# Minibinder mutations against an RNA polymerase subunit H/Rpb5 domain protein

The target was an RNA polymerase subunit H/Rpb5 C-terminal domain-containing protein from unclassified Candidatus Micrarchaeota.

Target sequence: MSEKNSEPTVHILVPKMEVASATDVEALCSKHGISIENLPRIRVTDHALIPIGPKVGDIIKVFRQSPTTGDESLYYRLVVE

Starting binder: MKYSKKQILKTIDKKYKEILKTEKLDPEEEKDTKEEMDFLKEVVKKIDFDSEETLKKFEKLLNEAESDYSVVVIVFYMLQ

Structure prediction before any mutation:
């Protein structure tokens, strides 16, 4: 069904996610003194992770955009069971 | 249970409250997460749901969501 006037503007919020590289993790820890154990978690079964297919222990880079300003922020999650 | 847009909006609110309580987000991310919830609720208000079966499916998926990212993906899916 076409709903052009209600066509999803939510696409800006659909998470752009990728598995963080070792370099990404090193930068994260050094930049803010953050240890991996203190990261917010995301379950490996989370619906948002289906396209990525990560494994427990991976760290996910999440690119979040503000719906009001368009500004992009980068957040991290530790994949858990 | 009666499936309605009003119930969908309540479920989104409930899920975000649970997420914010559980995930212990930094203040900046907490602010972004609250803005996301507000935006999604406005999107849902504009949707013209054509059947109770669609509302039932939406509510079921939302109840299964364990993160705000899942909620966003579910809303986007329902608009397809």
């Amino acid at each position: 069904m076409s709903e052009k006037n209600s066509e999803p503007t939510v696409h800006i919020l659909v998470p752009k996610m990728e598995v963080a590289s070792a370099t990404d993790v090193e930068a994260l820890c050094s930049k803010h003194g953050i240890s991996i154990e203190n990261l917010p978690r995301i379950r490996v079964t989370d619906h948002a992770l289906i396209p990525i297919g990560p494994k427990v222990g991976d760290i996910i880079k999440v690119f979040r955009q503000s719906p009001t300003t368009g500004d992009e922020s980068l957040y991290y999650r530790l994949v858990v069971e | 249970m009666k499936y309605s847009k009003k119930q969908i909006l309540k479920t989104i609110d409930k899920k975000y409250k649970e997420i914010l309580k559980t995930e212990k987000l930094d203040p900046e991310e907490e602010k972004d997460t609250k803005e996301e919830m507000d935006f999604l609720k406005e999107v849902v208000k504009k949707i013209d749901f054509d059947s109770e079966e669609t509302l039932k499916k939406f509510e079921k998926l939302l109840n299964e969501a364990e993160s705000d990212y899942s909620v966003v993906v579910i809303v986007f899916y329902m608009l397809q």

All structures and binding changes here were computed from predicted interfaces, and none was measured.

## L25I, I47Y and S67T

Among these binder loop residues, L25 packed on target P40, S67 hydrogen-bonded to target D46, and I47 had no steady contact. The candidate's predicted interaction kept about the strength of the starting design, which remained the parent. T67 held the bond and added packing on target I42 and D46, but I25 only grazed P40, Y47 stayed uninvolved, and binder Y69 lost its hydrogen bond to target R77. Gains and losses may have cancelled.

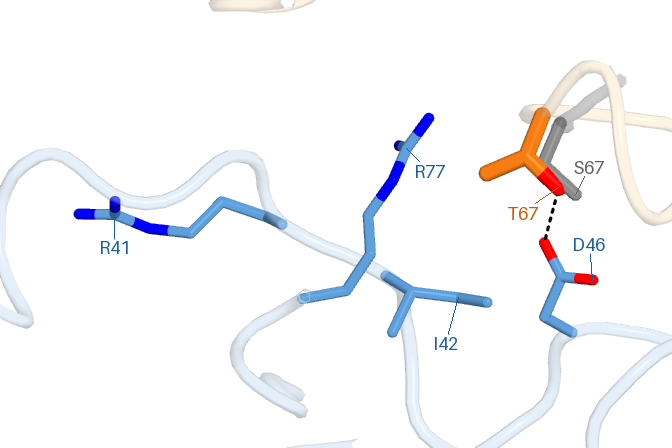
S67T near target I42 and D46, with the old side chain gray, the new one orange and target residues blue. Only one of the repeated predictions is pictured each time, with dashes for its possible hydrogen bonds; the description keeps to bonds found in a majority of the models.

## E29Q

Binder E29, in helix 2, formed salt bridges with target R64 and R77 and packed on Y75. The E29Q form was predicted to grip the target far less tightly. The model could not place it reliably. Glutamine has glutamate's length without its charge, suggesting that the charge mattered.

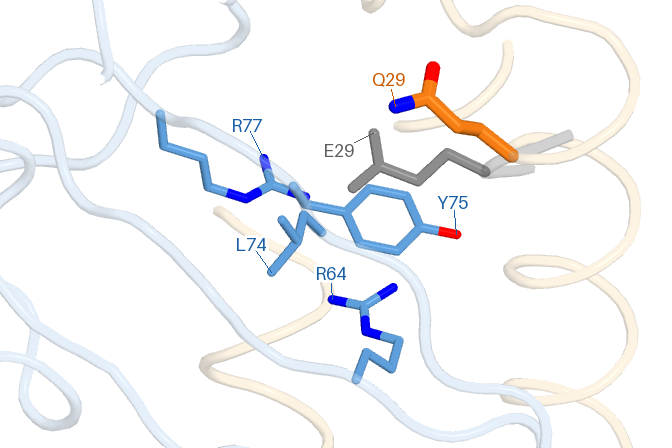
E29Q near target R64, Y75 and R77.

## E36Y

Binder E36, also in helix 2, packed on target L13 and formed a salt bridge with R64. Adding E36Y made little difference to predicted binding, and it was not kept. Tyrosine hydrogen-bonded to the target backbone at I12 and Q65 and packed on R64, Q65 and P67. This perhaps offset losing both the salt bridge and binder T33's hydrogen bond to R64.

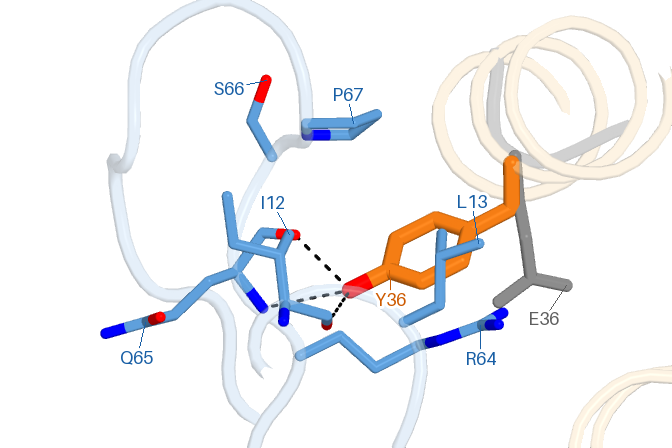
E36Y near target I12, R64, Q65 and P67.

## L40A, K46A and S70T

In helix 2, binder L40 packed on target V10 and L13, while K46 made no lasting contact. S70, in helix 4, hydrogen-bonded to target D46 and the H47 backbone. The modelled interaction lost much of the parent's strength, and no dependable complex emerged. Reduced hydrophobic packing or crowding by threonine's methyl group could each have contributed.

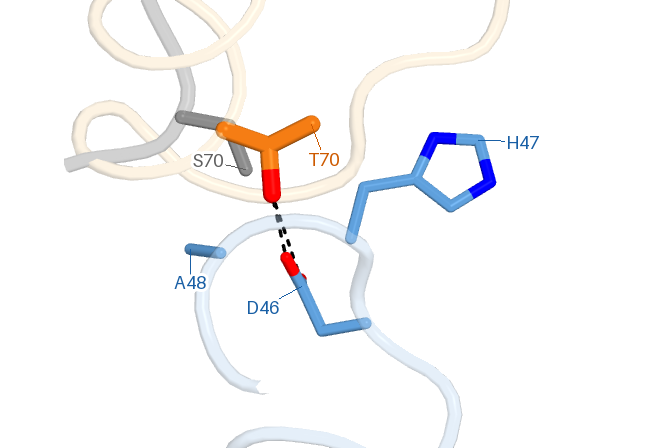
S70T near target D46, H47 and A48.

## E64Q, E66M and V75I

Binder E64, in helix 3, brushed target H47, and loop residue E66 formed a salt bridge with target R43. V75, in helix 4, had no steady partner. This form was predicted to hold the target far less tightly, in an uncertain orientation. Removing the charge opposite R43 was a plausible cause, though it was not tested alone.

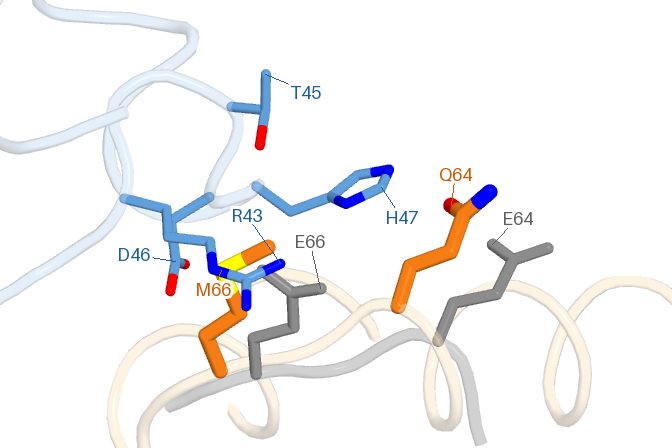
E66M and E64Q near target R43, D46 and H47.

## E29S, E35M and E64S

Binder E29 paired with target R64 and R77, E35 in helix 2 skimmed target S66, P67 and T68, and E64 lay lightly against H47. Together, the mutations were expected to make binding much weaker. No trustworthy arrangement was found, consistent with a need for E29, although the other lost charges may also have mattered.

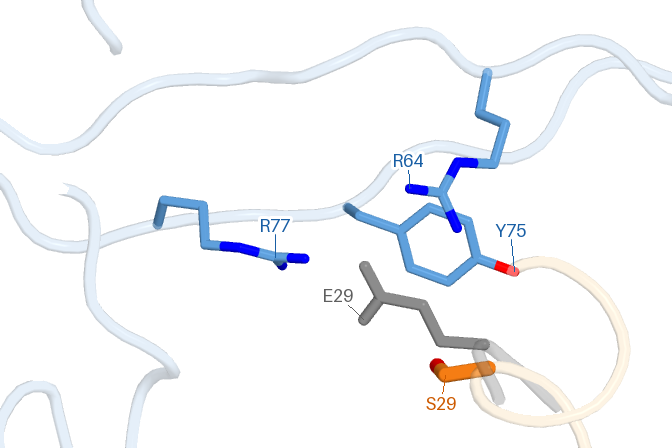
E29S, laid onto the parent's pose, near target R64, Y75 and R77.

## E29D, I47R and S67H

This candidate shortened binder E29, the partner of target R64 and R77. It also replaced the non-contacting I47 and the S67 that bonded to target D46. Its predicted interaction fell far below the parent's, with the binding mode unresolved. Aspartate may have lacked the reach, or histidine may have been too bulky beside D46.

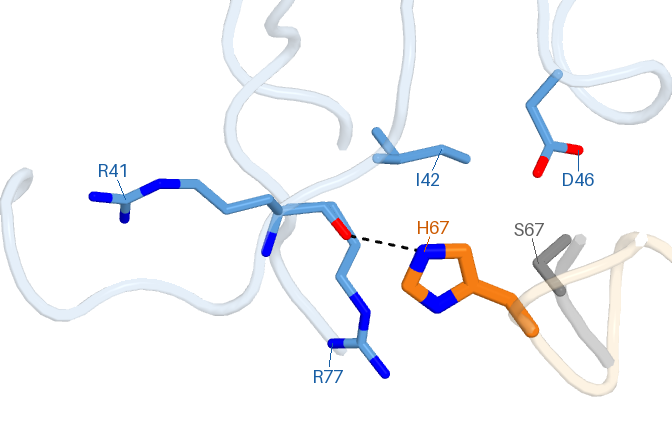
S67H near target R41, I42 and D46.

## T33K, S67I and Q80H

Binder T33, in helix 2, hydrogen-bonded to target R64, and S67 to target D46. Terminal Q80 had no regular contact. The modelled grip was far looser, and the binder's placement was unreliable. Lysine could have been repelled by R64, while isoleucine had no hydroxyl to offer D46.

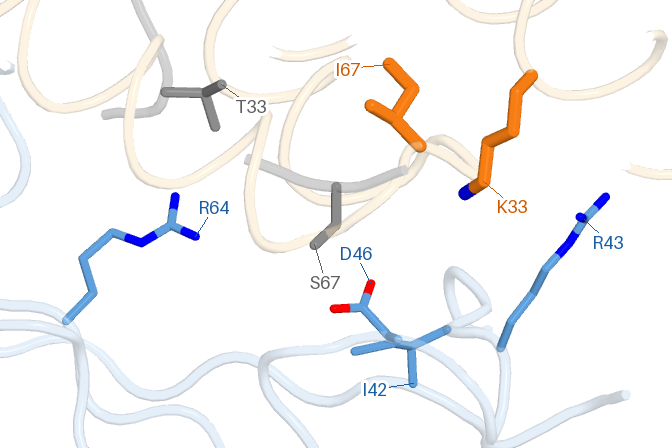
S67I and T33K near target D46 and R64.

## E23Q, V72I and F76A

Binder E23, in helix 1, formed a salt bridge with target R77. In helix 4, V72 packed on target L13 and V14, and F76 on V10, H11 and V14. These mutations were predicted to tighten binding, and the candidate became the parent.

Q23 hydrogen-bonded to target R77 and the R41 backbone, and I72 extended its packing to P15. A76 made only glancing contact, while binder F39 left target T9 and Y69 lost its bond to R77. The amide's backbone bond and isoleucine's extra carbon may have outweighed those losses, but neither was isolated.

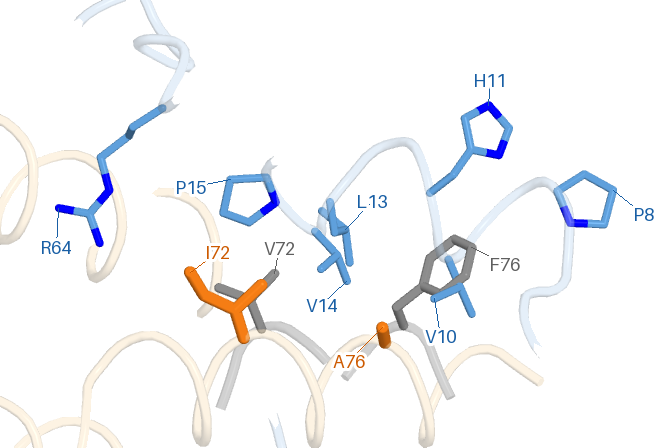
V72I and F76A near target V10, L13, V14 and P15.

## D32W, F39L and Y69R

In helix 2, binder D32 bonded to and packed on target Y75, and F39 packed on target L13 and P67. Y69, in helix 4, lay against target P15, M17, V62, R64 and R77. The computed interaction was far weaker than the parent's.

W32 spread across target residues including R64 and S73, and L39 kept its partners. R69 retained some packing but put a positive charge near target R64, while binder Q23 and D68 lost their links to R77. Repulsion and loss of the aromatic ring were likely contributors.

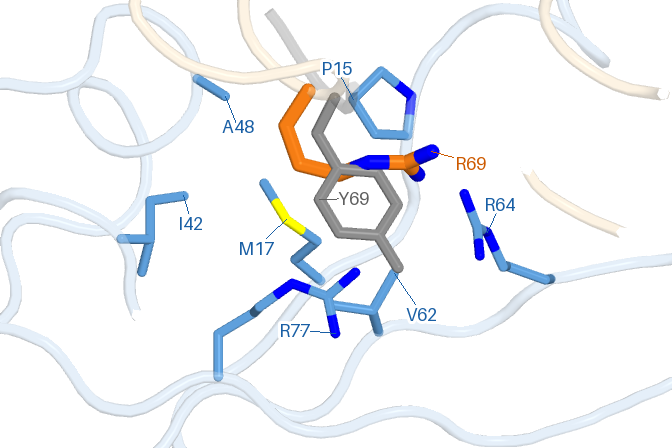
Y69R near target M17, I42, V62, R64 and R77.

## E66M, A76Y and Q80N

Binder E66 paired with target R43, A76 grazed target V10, L13 and V14, and Q80 now packed on V10. This form was predicted to grip less tightly. M66 packed on target R43 and T45, Y76 regained aromatic contact with V10, H11 and V14, and N80 lost touch. The added packing apparently did not repay losses such as the salt bridge.

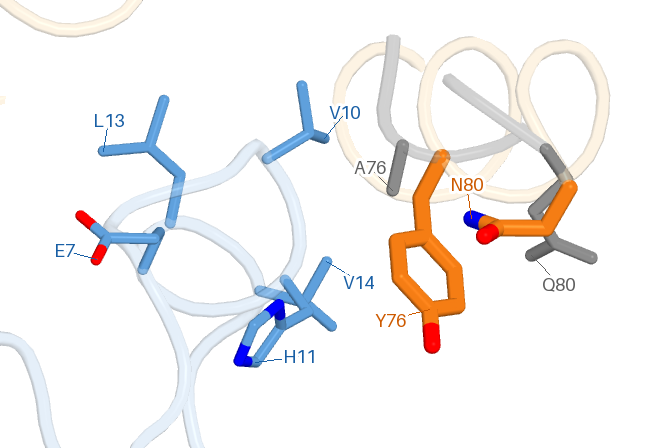
A76Y and Q80N near target V10, H11 and V14.

## V73A

Binder V73, in helix 4, packed on target V14 and A48. Trimming it to alanine was expected to weaken binding. A73 scarcely reached target H47 and A48, suggesting that valine's branches filled useful hydrophobic space.

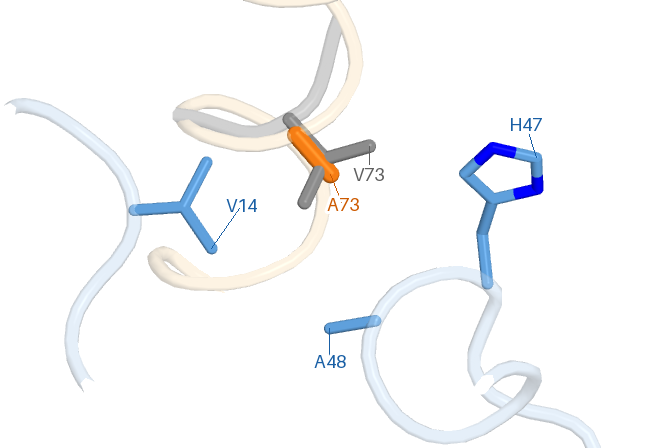
V73A near target V14, H47 and A48.

## D68Y

Binder D68, in helix 4, formed salt bridges with target R64 and R77. The D68Y interaction lost predicted strength against the parent. Tyrosine only brushed R64, and binder Q23 lost its bond to R77. A neutral ring seemed a poor substitute for a carboxylate between arginines.

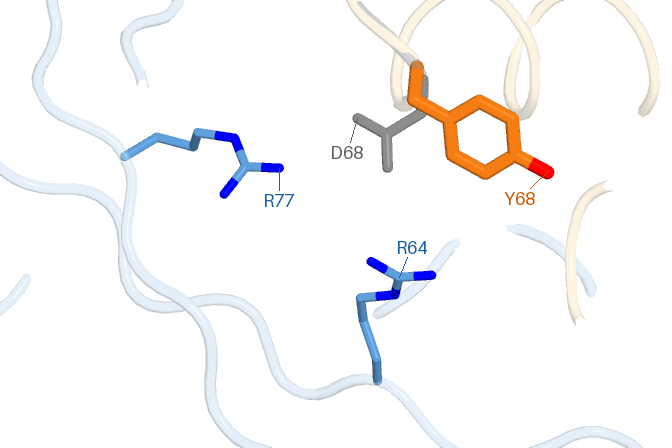
D68Y near target R64 and R77.

## E36M, K46R and T54K

Binder E36 now only skimmed target R64 and P67. Neither K46 nor T54, in helix 3, touched the target consistently. This form was predicted to grip more tightly and became the parent. M36 packed on target P67, and neighbouring binder E35 gained packing there plus hydrogen bonds to target S66 and T68. A closer fit to this target loop was a plausible reason, although R46 and K54, still without contacts, could have acted indirectly.

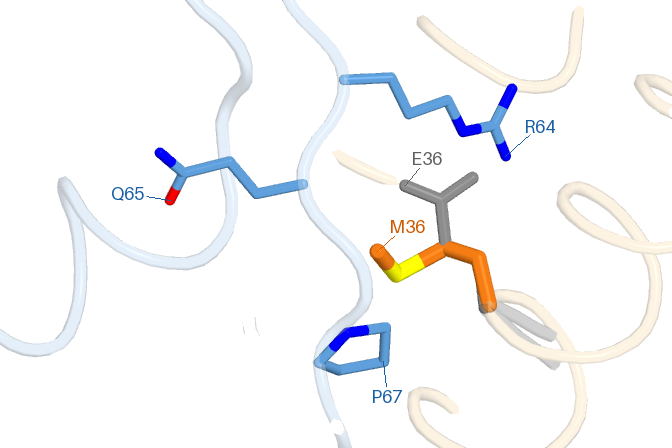
E36M near target R64, Q65 and P67.

## E29L

In this parent, binder E29 packed on target Y75 and formed a salt bridge with R77. Introducing leucine was predicted to make binding much weaker, leaving no credible docked structure. As with glutamine, the missing negative charge was the likely problem.

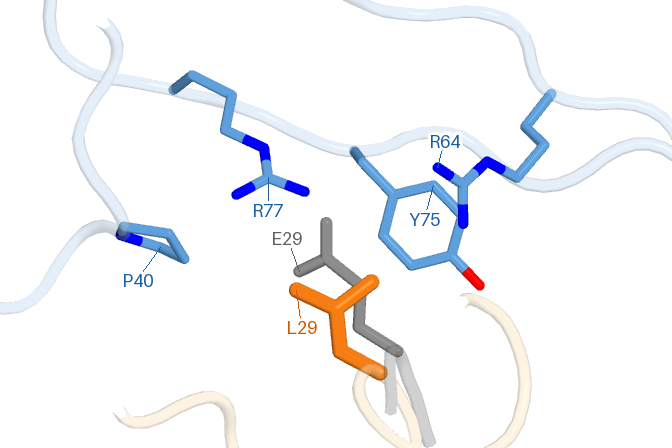
E29L near target R64, Y75 and R77.

## S67T

Binder S67 still hydrogen-bonded to target D46. With S67T alone, the modelled interaction gained strength, and the candidate became the parent. Threonine preserved the bond and packed on target I42, probably benefiting from its added methyl group. Binder E28 also gained a backbone hydrogen bond to target Y75, while T33 lost its bond to R64. The first candidate's companion mutations, or its different parent, may have masked this benefit.

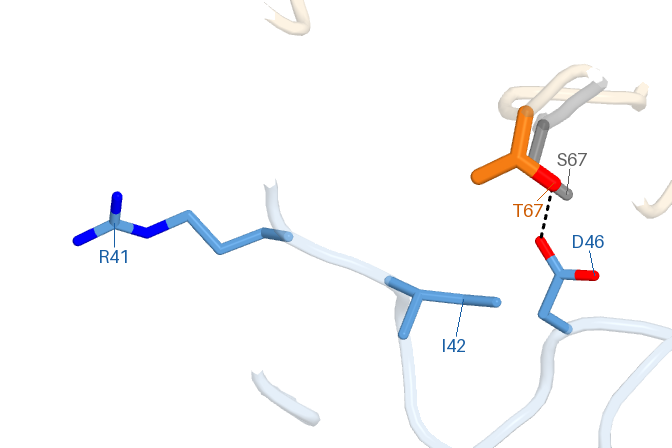
S67T near target R41, I42 and D46.

## F39L, I47Y and D68P

Binder F39 packed on target L13 and P67, I47 had no steady contact, and D68 paired with target R64 and R77. The predicted grip was looser than the parent's. L39 kept its partners and Y47 found none, but P68 hardly touched R77, and helix 2 contacts rearranged. Losing D68's salt bridges was the likeliest cause, in line with D68Y.

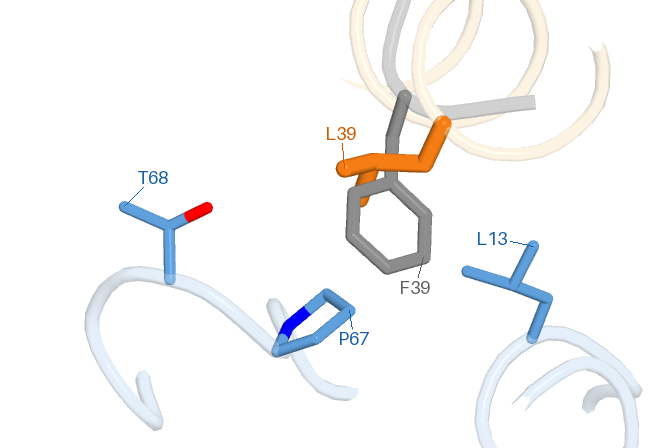
F39L near target L13, P67 and T68.

## K14R, M37F and I47Y

Binder K14 in helix 1, M37 in helix 2 and loop residue I47 all lacked steady target contacts. Changing them was expected to weaken binding. The replacements made no steady contacts either, so direct interactions did not explain the result. An indirect shift was possible, since binder E28, S70 and I72 lost contacts with target Y75, D46 and P15, respectively, though T33 and L40 gained others.

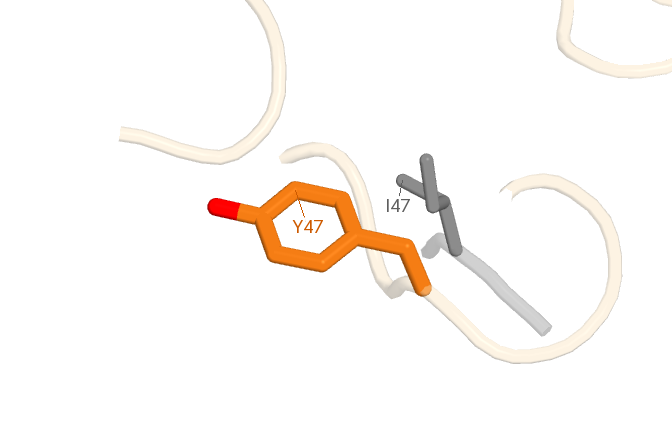
I47Y, with no target residue close enough to be drawn.

## The resulting design

The best design came from the standalone S67T candidate and carried E23Q, E36M, K46R, T54K, S67T, V72I and F76A. It had a confidently modelled interface and was predicted to bind far better than the start.

Final binder: MKYSKKQILKTIDKKYKEILKTQKLDPEEEKDTKEMMDFLKEVVKRIDFDSEEKLKKFEKLLNEAETDYSVIVIVAYMLQ

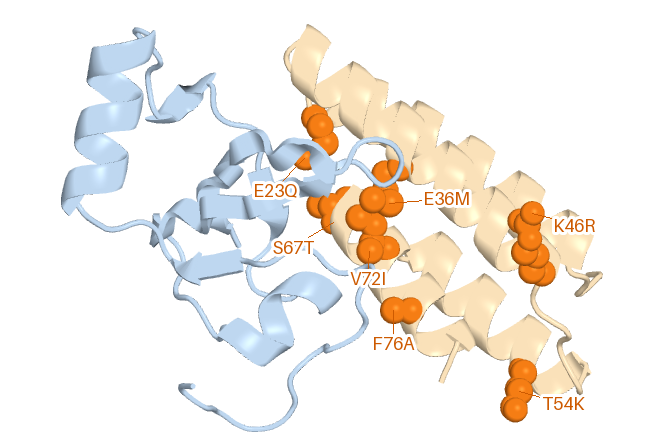
The final complex, with the target pale blue, the binder pale orange and side chains that differ from the start as orange spheres.

## What the predictions favored

The predictions favored acidic side chains opposite the target's arginines: binder E29 at R77, D68 at R64 and R77, and probably E66 at R43. Every candidate replacing one of these fared worse, most sharply at position 29. Not every acid was needed, since Q23 and M36 both arrived in improved candidates.

Hydrophobic packing was favored from binder V73 on target V14 and A48. The best design also placed I72 on target L13, V14 and P15, Y69 across P15, M17 and V62, and M36 and F39 against P67. Beside target D46, the model preferred small hydroxyl-bearing residues: S70 was retained, and T67 also reached target I42.

The predictions argued against neutralizing binder positions 29 or 68 and against shrinking 73. Less directly, because the evidence came from combined mutations, they also argued against positive charges near target R64, bulky residues at binder position 67, and assuming that positions without target contacts could be changed freely.